Interviewer: The target is a bacterial EthD domain-containing protein: MFKAIILLKKKEDVTPEQFKDWWINSHSPKAAKLPNIRKLCFNLVENEGEKAFDGVAEQWFDSQEDFENAYASEIGQMVAADSISNVLKRERLFVKEHDII

The starting binder is a nanobody: QVQLVESGGGLVQAGGSLRLSCAASGFTVSSANMAWFRRAPGKEREFVAAIRWSDGRTYYADSVKGRFTISRDHAKNTVSLQMNSLRPEDTAVYYCAASEDDYPGFFLPEDLDYWGQGTRVTVSA

Structure prediction before any mutation:
């Protein structure tokens, strides 16, 4: 199991509703087509006021190689470019899950 | 000072082959993720091929799989791109790029810290 976390900060001239509309309705169908992705979850940040990030995506793959092959593919390149062009900041964290309960 | 210098570009007929080379200085190619990108006229830079420093795994864009091969030469401190069965669609400026971080996902332009100036490849019909 390989897990990536994608942190997104919306552009300053984009409203929270515009960000949600793009991310959930336009971007998510593209991201769902990533080759060999096993699970994909988009988390909208509901904190009020100024916040470091507006969205947190979670991606699960069977392996790091599968994640890397997905993003080397034409679909993966398009998904990443769509994120990069629509947000102010995009950061990635590669994590190991520790299930506590 | 880190430098990447591409060479080996030129004019070639469709179906032909060309080998690009990237000489690195200021770091060792075996300690950096190395990649080739290309830019066709009027388009954005796109990923072509990459090699991970830690395990030597190679990755290829769908459009070049089976035709292009990335390799590195530790003795010469170079990375190469063997391009076979060339098509007019492969016409572009080819850039060598590198990242010293060993994180996954070094397949986007913003993931690469160092860039060469590029070498032009033209494939005639």
């Amino acid at each position: 199991m390989f897990k990536a976390i994608i942190l997104l900060k919306k552009k300053e001239d984009v409203t929270p509703e515009q960000f949600k509309d793009w991310w959930i309705n336009s971007h998510s169908p593209k991201a769902a087509k990533l080759p060999n992705i096993r699970k994909l979850c988009f988390n909208l940040v509901e904190n009020e006021g100024e916040k470091a990030f507006d969205g947190v995506a979670e991606q699960w793959f069977d392996s790091q190689e599968d994640f890397e092959n997905a993003y080397a593919s034409e679909i993966g390149q398009m998904v990443a470019a769509d994120s990069i062009s629509n947000v102010l900041k995009r950061e990635r964290l590669f994590v190991k899950e520790h299930d506590i309960i | 000072q880190v430098q990447l210098v591409e060479s080996g570009g030129g004019l070639v007929q469709a179906g032909g082959s060309l080998r690009l080379s990237c000489a690195a200085s200021g770091f060792t190619v075996s300690s950096a993720n190395m990649a080739w990108f290309r830019r066709a006229p009027g388009k954005e830079r796109e990923f072509v091929a990459a090699i991970r420093w830690s395990d030597g795994r190679t990755y290829y864009a769908d459009s070049v799989k089976g035709r292009f091969t990335i390799s590195r030469d530790h003795a010469k401190n170079t990375v190469s791109l063997q391009m076979n069965s060339l098509r007019p669609e492969d016409t572009a400026v080819y850039y060598c790029a590198a990242s010293e971080d060993d994180y996954p996902g070094f397949f986007l332009p913003e993931d690469l810290d160092y860039w060469g100036q590029g070498t032009r490849v033209t494939v005639s019909a």

Where do they meet?

Designer: Numbering each chain sequentially, the nanobody's CDR2 loop faces the target's acidic Glu65 and Glu68. CDR3 covers helical residues such as target Tyr71 and Ala80 and reaches Phe2, Arg92 and Phe94 on the target's strands. These structures and all the binding effects are computed, not measured.

Interviewer: Binder Phe107 lies against target Glu68, Tyr71 and Ala72, Glu110 grazes Ile84 and Arg90, and Asp111 pairs with Arg92. Does Phe107→His/Glu110→Ile/Asp111→Gln reduce predicted affinity?

Designer: Yes, sharply, and no reliable pose emerges. A more polar ring and two lost charges may suit this greasy, arginine-flanked surface poorly, but their effects can't be separated.

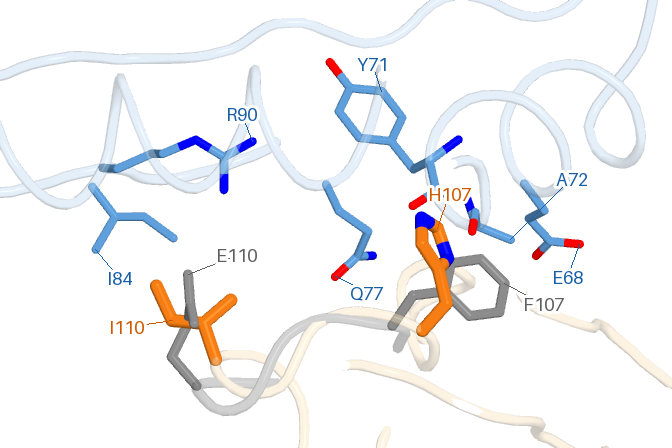
Glu110→Ile/Phe107→His laid onto the earlier pose, with old side chains gray, new ones orange, and target residues, including Tyr71, Ile84 and Arg90, blue. In every panel, a dashed line is a polar contact in that particular model; the discussion ignores those that don't recur across predictions.

Interviewer: Binder Arg57 forms a salt bridge with target Glu65, and Tyr59 hydrogen-bonds to Glu68. Is predicted binding enhanced by Arg57→Gly/Tyr59→Asn?

Designer: No, it is essentially unaltered. Gly57 loses contact, but Asn59 touches target Glu68 and hydrogen-bonds to Asn69, while binder Leu108 reaches target Ile84. These gains may offset the losses.

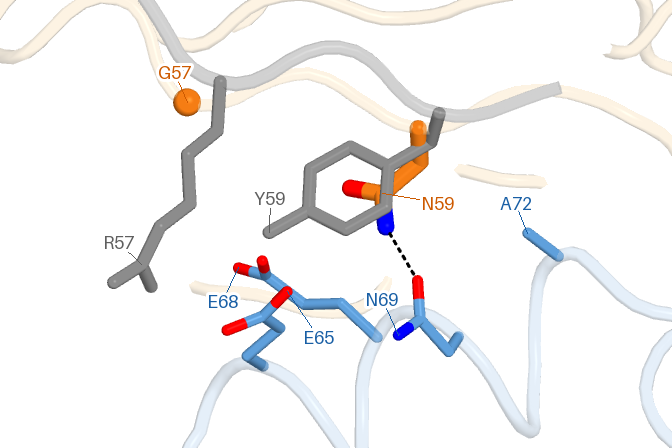
Arg57→Gly/Tyr59→Asn beside target Glu65, Glu68 and Asn69.

Interviewer: Binder Pro104 nestles among target Phe2, Gln64, Phe67, Glu68 and Phe94, with Phe107 against the helix. Is Pro104→Ile/Phe107→Trp predicted to be the better binder?

Designer: No, predicted worse. Trp107 keeps the old contacts and adds a hydrogen bond to target Glu68's backbone, but Ile104 retains only Glu68 and Phe94. Losing proline's compact fit is a plausible cause.

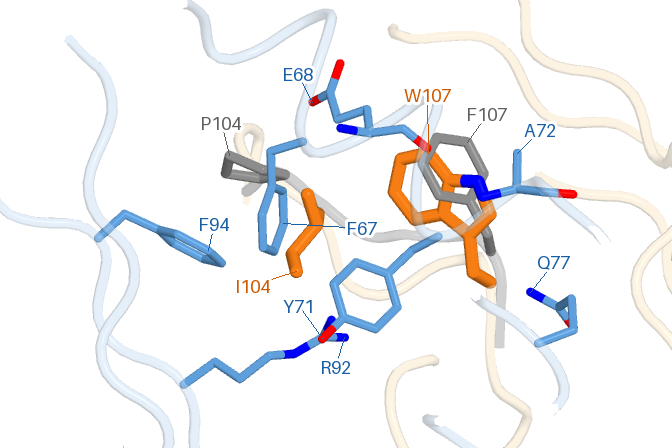
Pro104→Ile/Phe107→Trp with target Glu68, Tyr71 and Phe94.

Interviewer: Binder Gly105's backbone hydrogen-bonds to target Arg92, and Arg57 pairs with Glu65. Is Arg57→Lys/Gly105→Gln an improvement over the incumbent, the best design so far?

Designer: No, it's a large predicted step backward, with no dependable pose. Lysine keeps the charge, so suspicion falls on position 105, where the loop may need glycine's small size or flexibility.

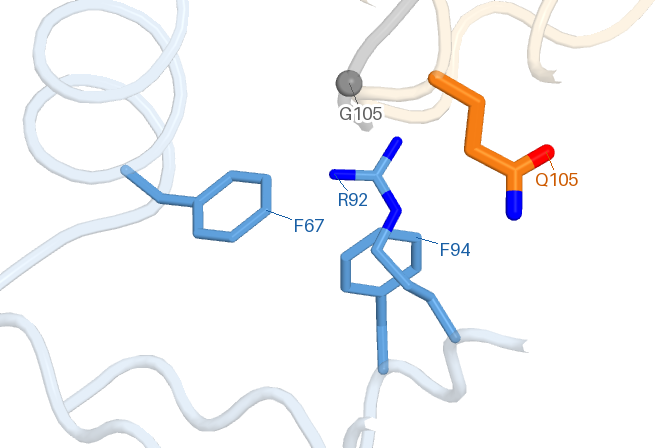
Gly105→Gln near target Phe67, Arg92 and Phe94.

Interviewer: Binder Ser99 and Asp102 make no lasting contact, and Glu110 only brushes target Ile84 and Arg90. Does Ser99→Ala/Asp102→Glu/Glu110→Gly reduce modelled affinity?

Designer: Yes, it does. None of the new residues holds the target, and binder Gly105 loses its hydrogen bond to target Arg92. Glycine at 110 may loosen the loop while removing a useful charge.

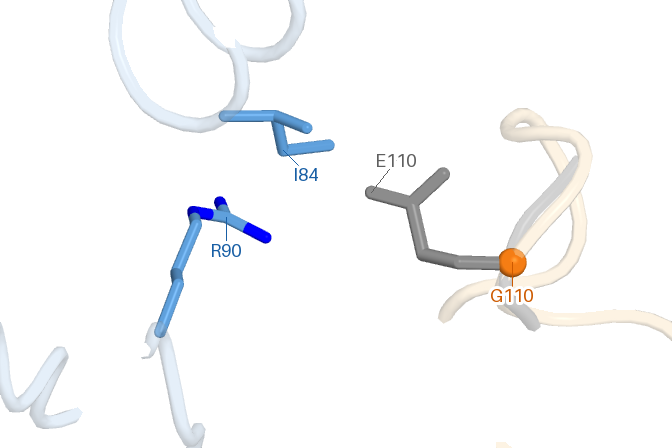
Glu110→Gly beside target Ile84 and Arg90.

Interviewer: Binder Pro104 sits among the target's phenylalanines, Gly105 bonds to target Arg92, and Glu110 skims Arg90. Is predicted binding enhanced by Pro104→Met/Gly105→Lys/Glu110→Val?

Designer: No, diminished, and the mutant's placement is uncertain. Longer side chains may crowd the turn, and the added positive charge may repel the target's arginines.

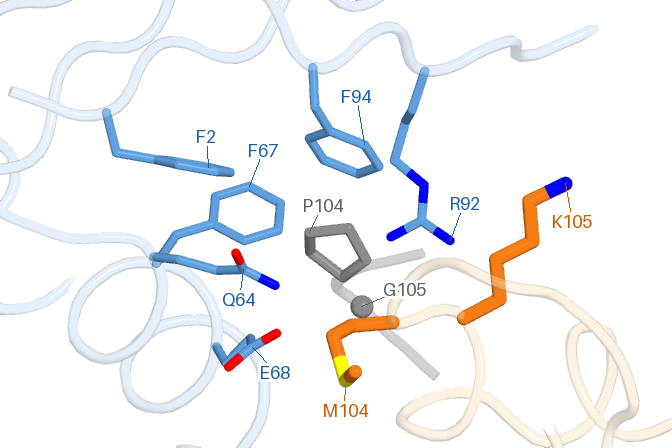
Pro104→Met/Gly105→Lys among target Phe2, Phe67, Arg92 and Phe94.

Interviewer: Binder Tyr59 touches target Glu68 and Asn69, and Asp111 bridges to Arg92. Is Tyr59→Val/Asp111→Arg predicted to bind better?

Designer: No, comparably. Val59 just grazes target Ala72, Arg111 has no stable partner, and binder Arg57 moves its salt bridge from target Glu65 to Glu68. Apparently these polar contacts can be traded for others.

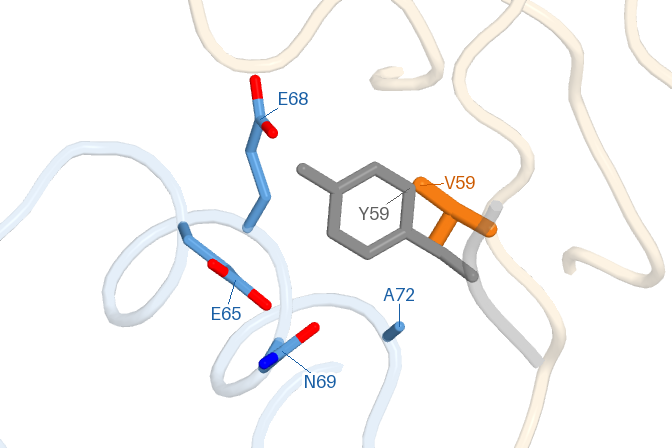
Tyr59→Val with target Glu68, Asn69 and Ala72.

Interviewer: Binder Arg57 meets target Glu65, Pro104 the aromatic cluster, and Leu108 target Ala80. Is Arg57→Leu/Pro104→Asp/Leu108→Val an improvement over the incumbent?

Designer: No, it's predicted to be far worse, without a trustworthy pose. Burying aspartate among phenylalanines is probably costly, and the shorter valine may reach less of the target.

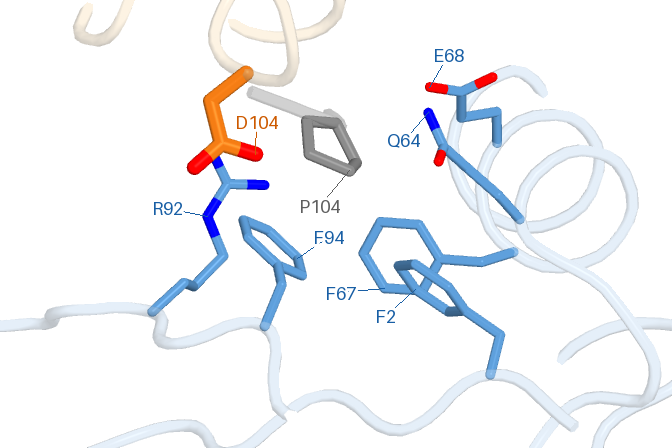
Pro104→Asp laid onto the earlier pose, near target Phe2, Phe67 and Phe94.

Interviewer: Binder Asp102 has no regular partner, and Leu108 rests on target Ala80. Does Asp102→Glu/Leu108→Met reduce predicted affinity?

Designer: No, it raises it, and this mutant becomes the incumbent. Met108 spans target Ala80, Ala81 and Ile84, while Glu102 merely brushes Gln64. Binder Phe106 gains packing against target Ile6, Phe67 and Tyr71, though binder Gly105 loses its hydrogen bond. Methionine's flexible reach probably helps, but the two swaps come together.

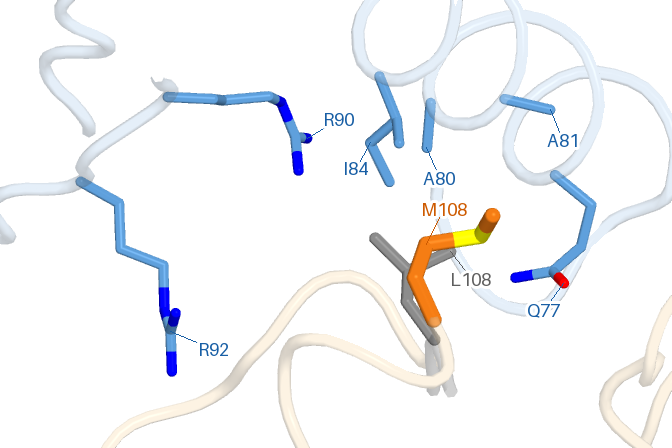
Leu108→Met beside target Ala80, Ala81 and Ile84.

Interviewer: Binder Phe106 now contacts target Ile6, Phe67, Tyr71, Arg90 and Arg92, while Glu110 touches Ile84 and bridges to Arg90. Is predicted binding enhanced by Phe106→Tyr/Glu110→Gly?

Designer: No, diminished. Tyr106 keeps the same neighbours, but Gly110 loses both partners. The missing salt bridge is a likely cause, although burying a hydroxyl could also cost something.

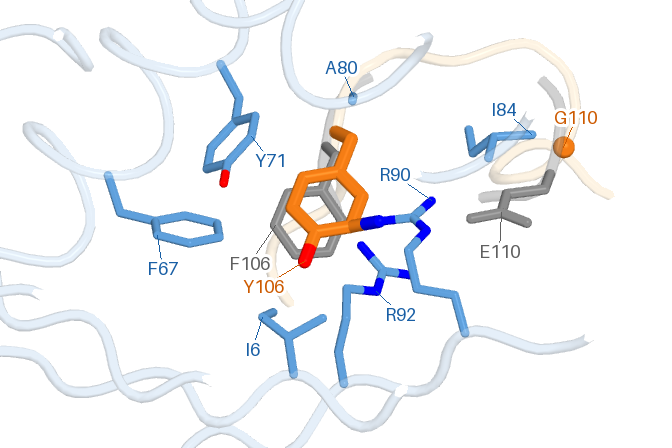
Phe106→Tyr/Glu110→Gly with target Phe67, Tyr71, Ile84 and Arg90.

Interviewer: Binder Tyr59 hydrogen-bonds to target Glu68, and Phe106 occupies the pocket by Phe67 and Tyr71. Is Tyr59→Arg/Phe106→Met predicted to be the better binder?

Designer: No, predicted worse. Arg59 gains a salt bridge to target Glu68 and a hydrogen bond to Asn69, while Met106 stays in the pocket but loses target Arg90. New polar bonds seemingly can't make up for the two lost rings.

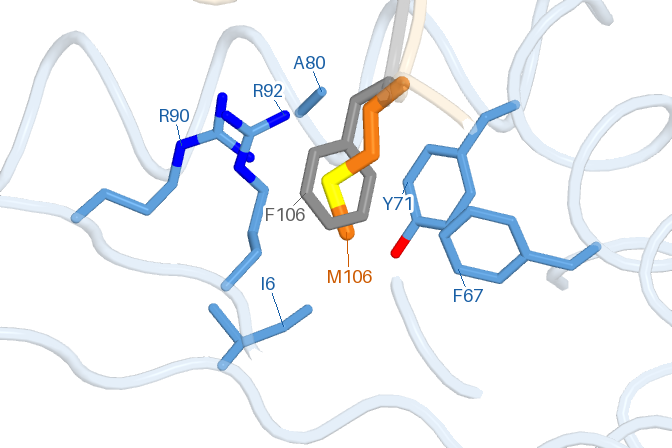
Phe106→Met among target Ile6, Phe67, Tyr71 and Arg90.

Interviewer: Binder Tyr59 covers target Glu68 and Asn69, and Asp111 pairs with Arg92. Is Tyr59→Ser/Asp111→Tyr an improvement over the incumbent?

Designer: No, it's a large predicted setback, with no settled pose. Valine and arginine are tolerated here in the starting design, so lost contacts alone don't readily explain it.

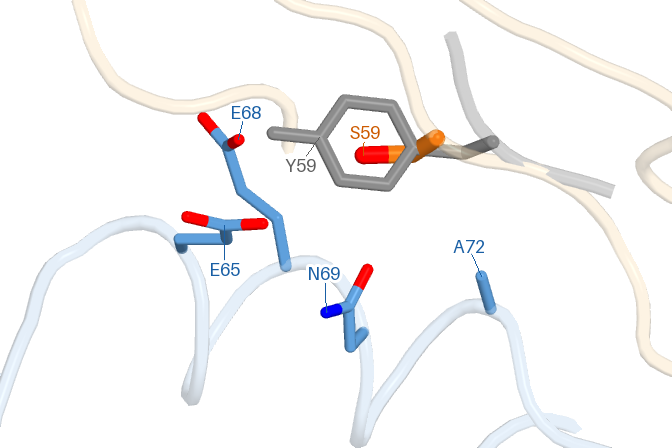
Tyr59→Ser near target Glu68 and Asn69.

Interviewer: With binder Tyr59 bonded to target Glu68, and Phe106 against Ile6, Phe67 and Tyr71, does Tyr59→Phe/Phe106→Trp reduce computed affinity?

Designer: Yes, it reduces it. Phe59 still touches target Glu68 but lacks the hydrogen-bonding hydroxyl, and Trp106 makes no consistent contact. Its double ring may be too large for the pocket.

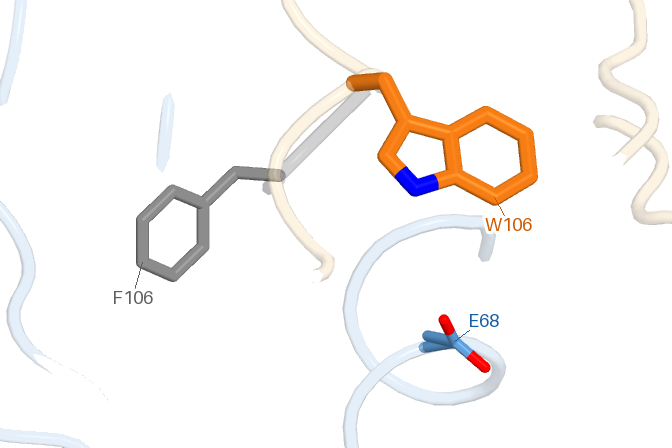
Phe106→Trp with target Glu68, the old binder laid onto the new pose.

Interviewer: Binder Pro104 fits the aromatic cluster, and Gly105 lightly touches target Phe67 and Arg92. Is predicted binding enhanced by Pro104→Arg/Gly105→Phe?

Designer: No, greatly diminished, and the mutant can't be placed reliably. Two bulky residues probably overwhelm this tight turn.

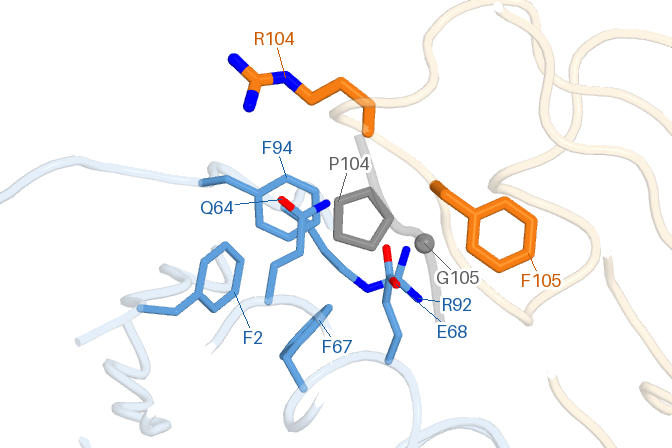
Pro104→Arg/Gly105→Phe among target Phe2, Phe67, Arg92 and Phe94.

Interviewer: Binder Pro104 touches target Phe2, Phe67 and Phe94, and Asp111 holds Arg92. Is Pro104→His/Asp111→Glu predicted to bind better?

Designer: No, far worse, with no convincing pose. Glutamate preserves the charge, which makes the larger, more polar histidine the likelier problem.

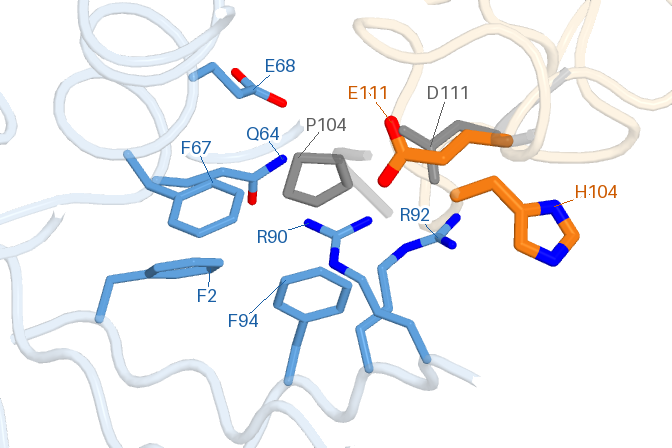
Pro104→His/Asp111→Glu laid onto the earlier pose, near target Phe67, Arg92 and Phe94.

Interviewer: Binder Arg57 pairs with target Glu65, Tyr103 grazes Phe94, and Phe107 covers Glu68, Tyr71 and Ala72. Is Arg57→Tyr/Tyr103→Val/Phe107→Asn an improvement over the incumbent?

Designer: No, it's a long step backward in predicted binding. Tyr57 touches target Glu65 without a salt bridge, Val103 loses contact, and Asn107 packs only against target Tyr71. Binder Arg52 and Tyr59 also lose their bonds to target Glu68, so the ring at 107 may help seat its neighbours.

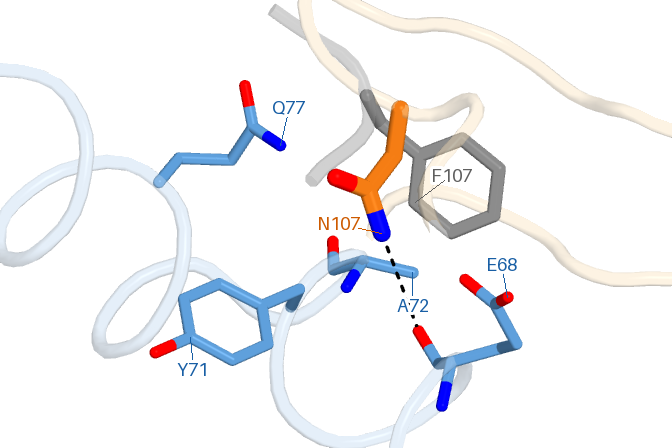
Phe107→Asn beside target Glu68, Tyr71, Ala72 and Gln77.

Interviewer: Binder Asp55 and Pro109 have no stable target contacts, and Tyr103 skims target Phe94. Does Asp55→Gly/Tyr103→Arg/Pro109→Ala reduce predicted affinity?

Designer: No, it raises it, and all three swaps join the incumbent. Gly55 and Ala109 remain uninvolved, Arg103 brushes target Glu68, and binder Phe106 trades target Arg90 for Phe94. These contacts explain little. A more positive binder may suit the acidic helix, or the loop may relax without Pro109.

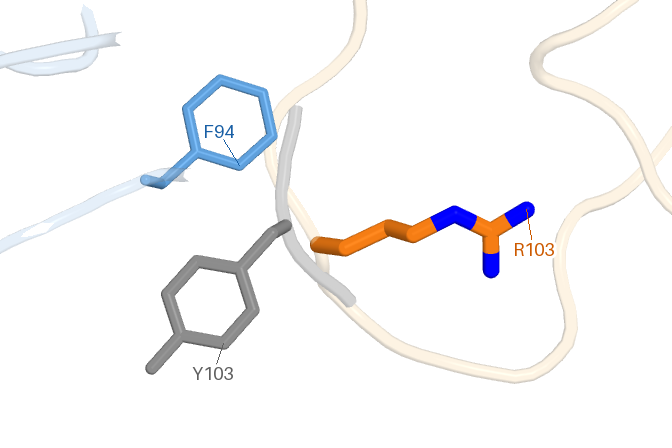
Tyr103→Arg near target Phe94.

Interviewer: Binder Arg103 grazes target Glu68, and Met108 spans Ala80, Ala81 and Ile84. Is predicted binding enhanced by Arg103→Tyr/Met108→Leu?

Designer: No, greatly diminished. Tyr103 rests on target Phe94, but Leu108 reaches only Ala80, and binder Phe106 loses its backbone hydrogen bond to target Gln77. At least one of Arg103 and Met108 appears important, and the contacts point toward methionine.

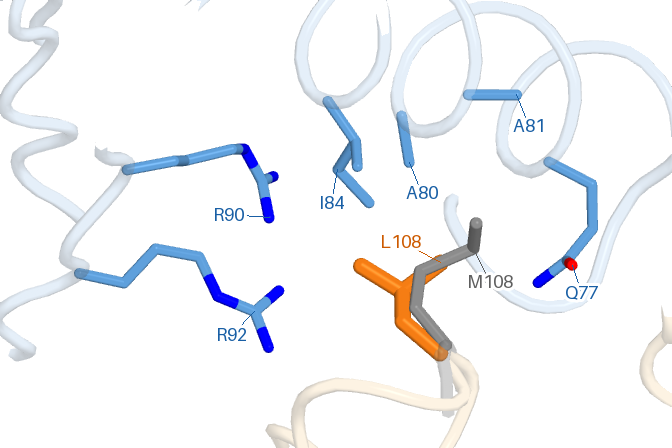
Met108→Leu beside target Ala80, Ala81 and Ile84.

Interviewer: Which design is best overall?

Designer: The one carrying Asp55→Gly/Asp102→Glu/Tyr103→Arg/Leu108→Met/Pro109→Ala, which has a confidently modelled interface and is predicted to bind far better than the start: QVQLVESGGGLVQAGGSLRLSCAASGFTVSSANMAWFRRAPGKEREFVAAIRWSGGRTYYADSVKGRFTISRDHAKNTVSLQMNSLRPEDTAVYYCAASEDERPGFFMAEDLDYWGQGTRVTVSA

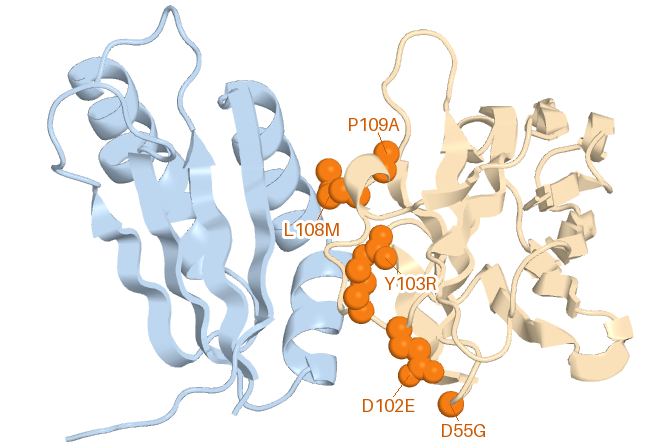
The whole final complex, with the target pale blue, the binder pale orange, and side chains that differ from the start as orange spheres.

Interviewer: What does this target want from a binder?

Designer: The predictions favor a closely fitted, hydrophobic CDR3. That means compact Pro104 and Gly105 by the target's phenylalanines, Phe106 in the pocket of target Ile6, Phe67 and Tyr71, Phe107 against the helix, and flexible Met108 across target Ala80, Ala81 and Ile84.

Around that core they favor complementary charges, with binder Glu110 facing target Arg90 and Arg92, and binder Arg52, perhaps helped by Arg103, facing target Glu68. Binder positions 57, 59 and 111 add polar contacts but tolerate some replacements.

They disfavor bulk or charge at 104 and 105, glycine at 110, and departures from phenylalanine at 106 or 107. Every mutant combines swaps, so each of these preferences remains an inference.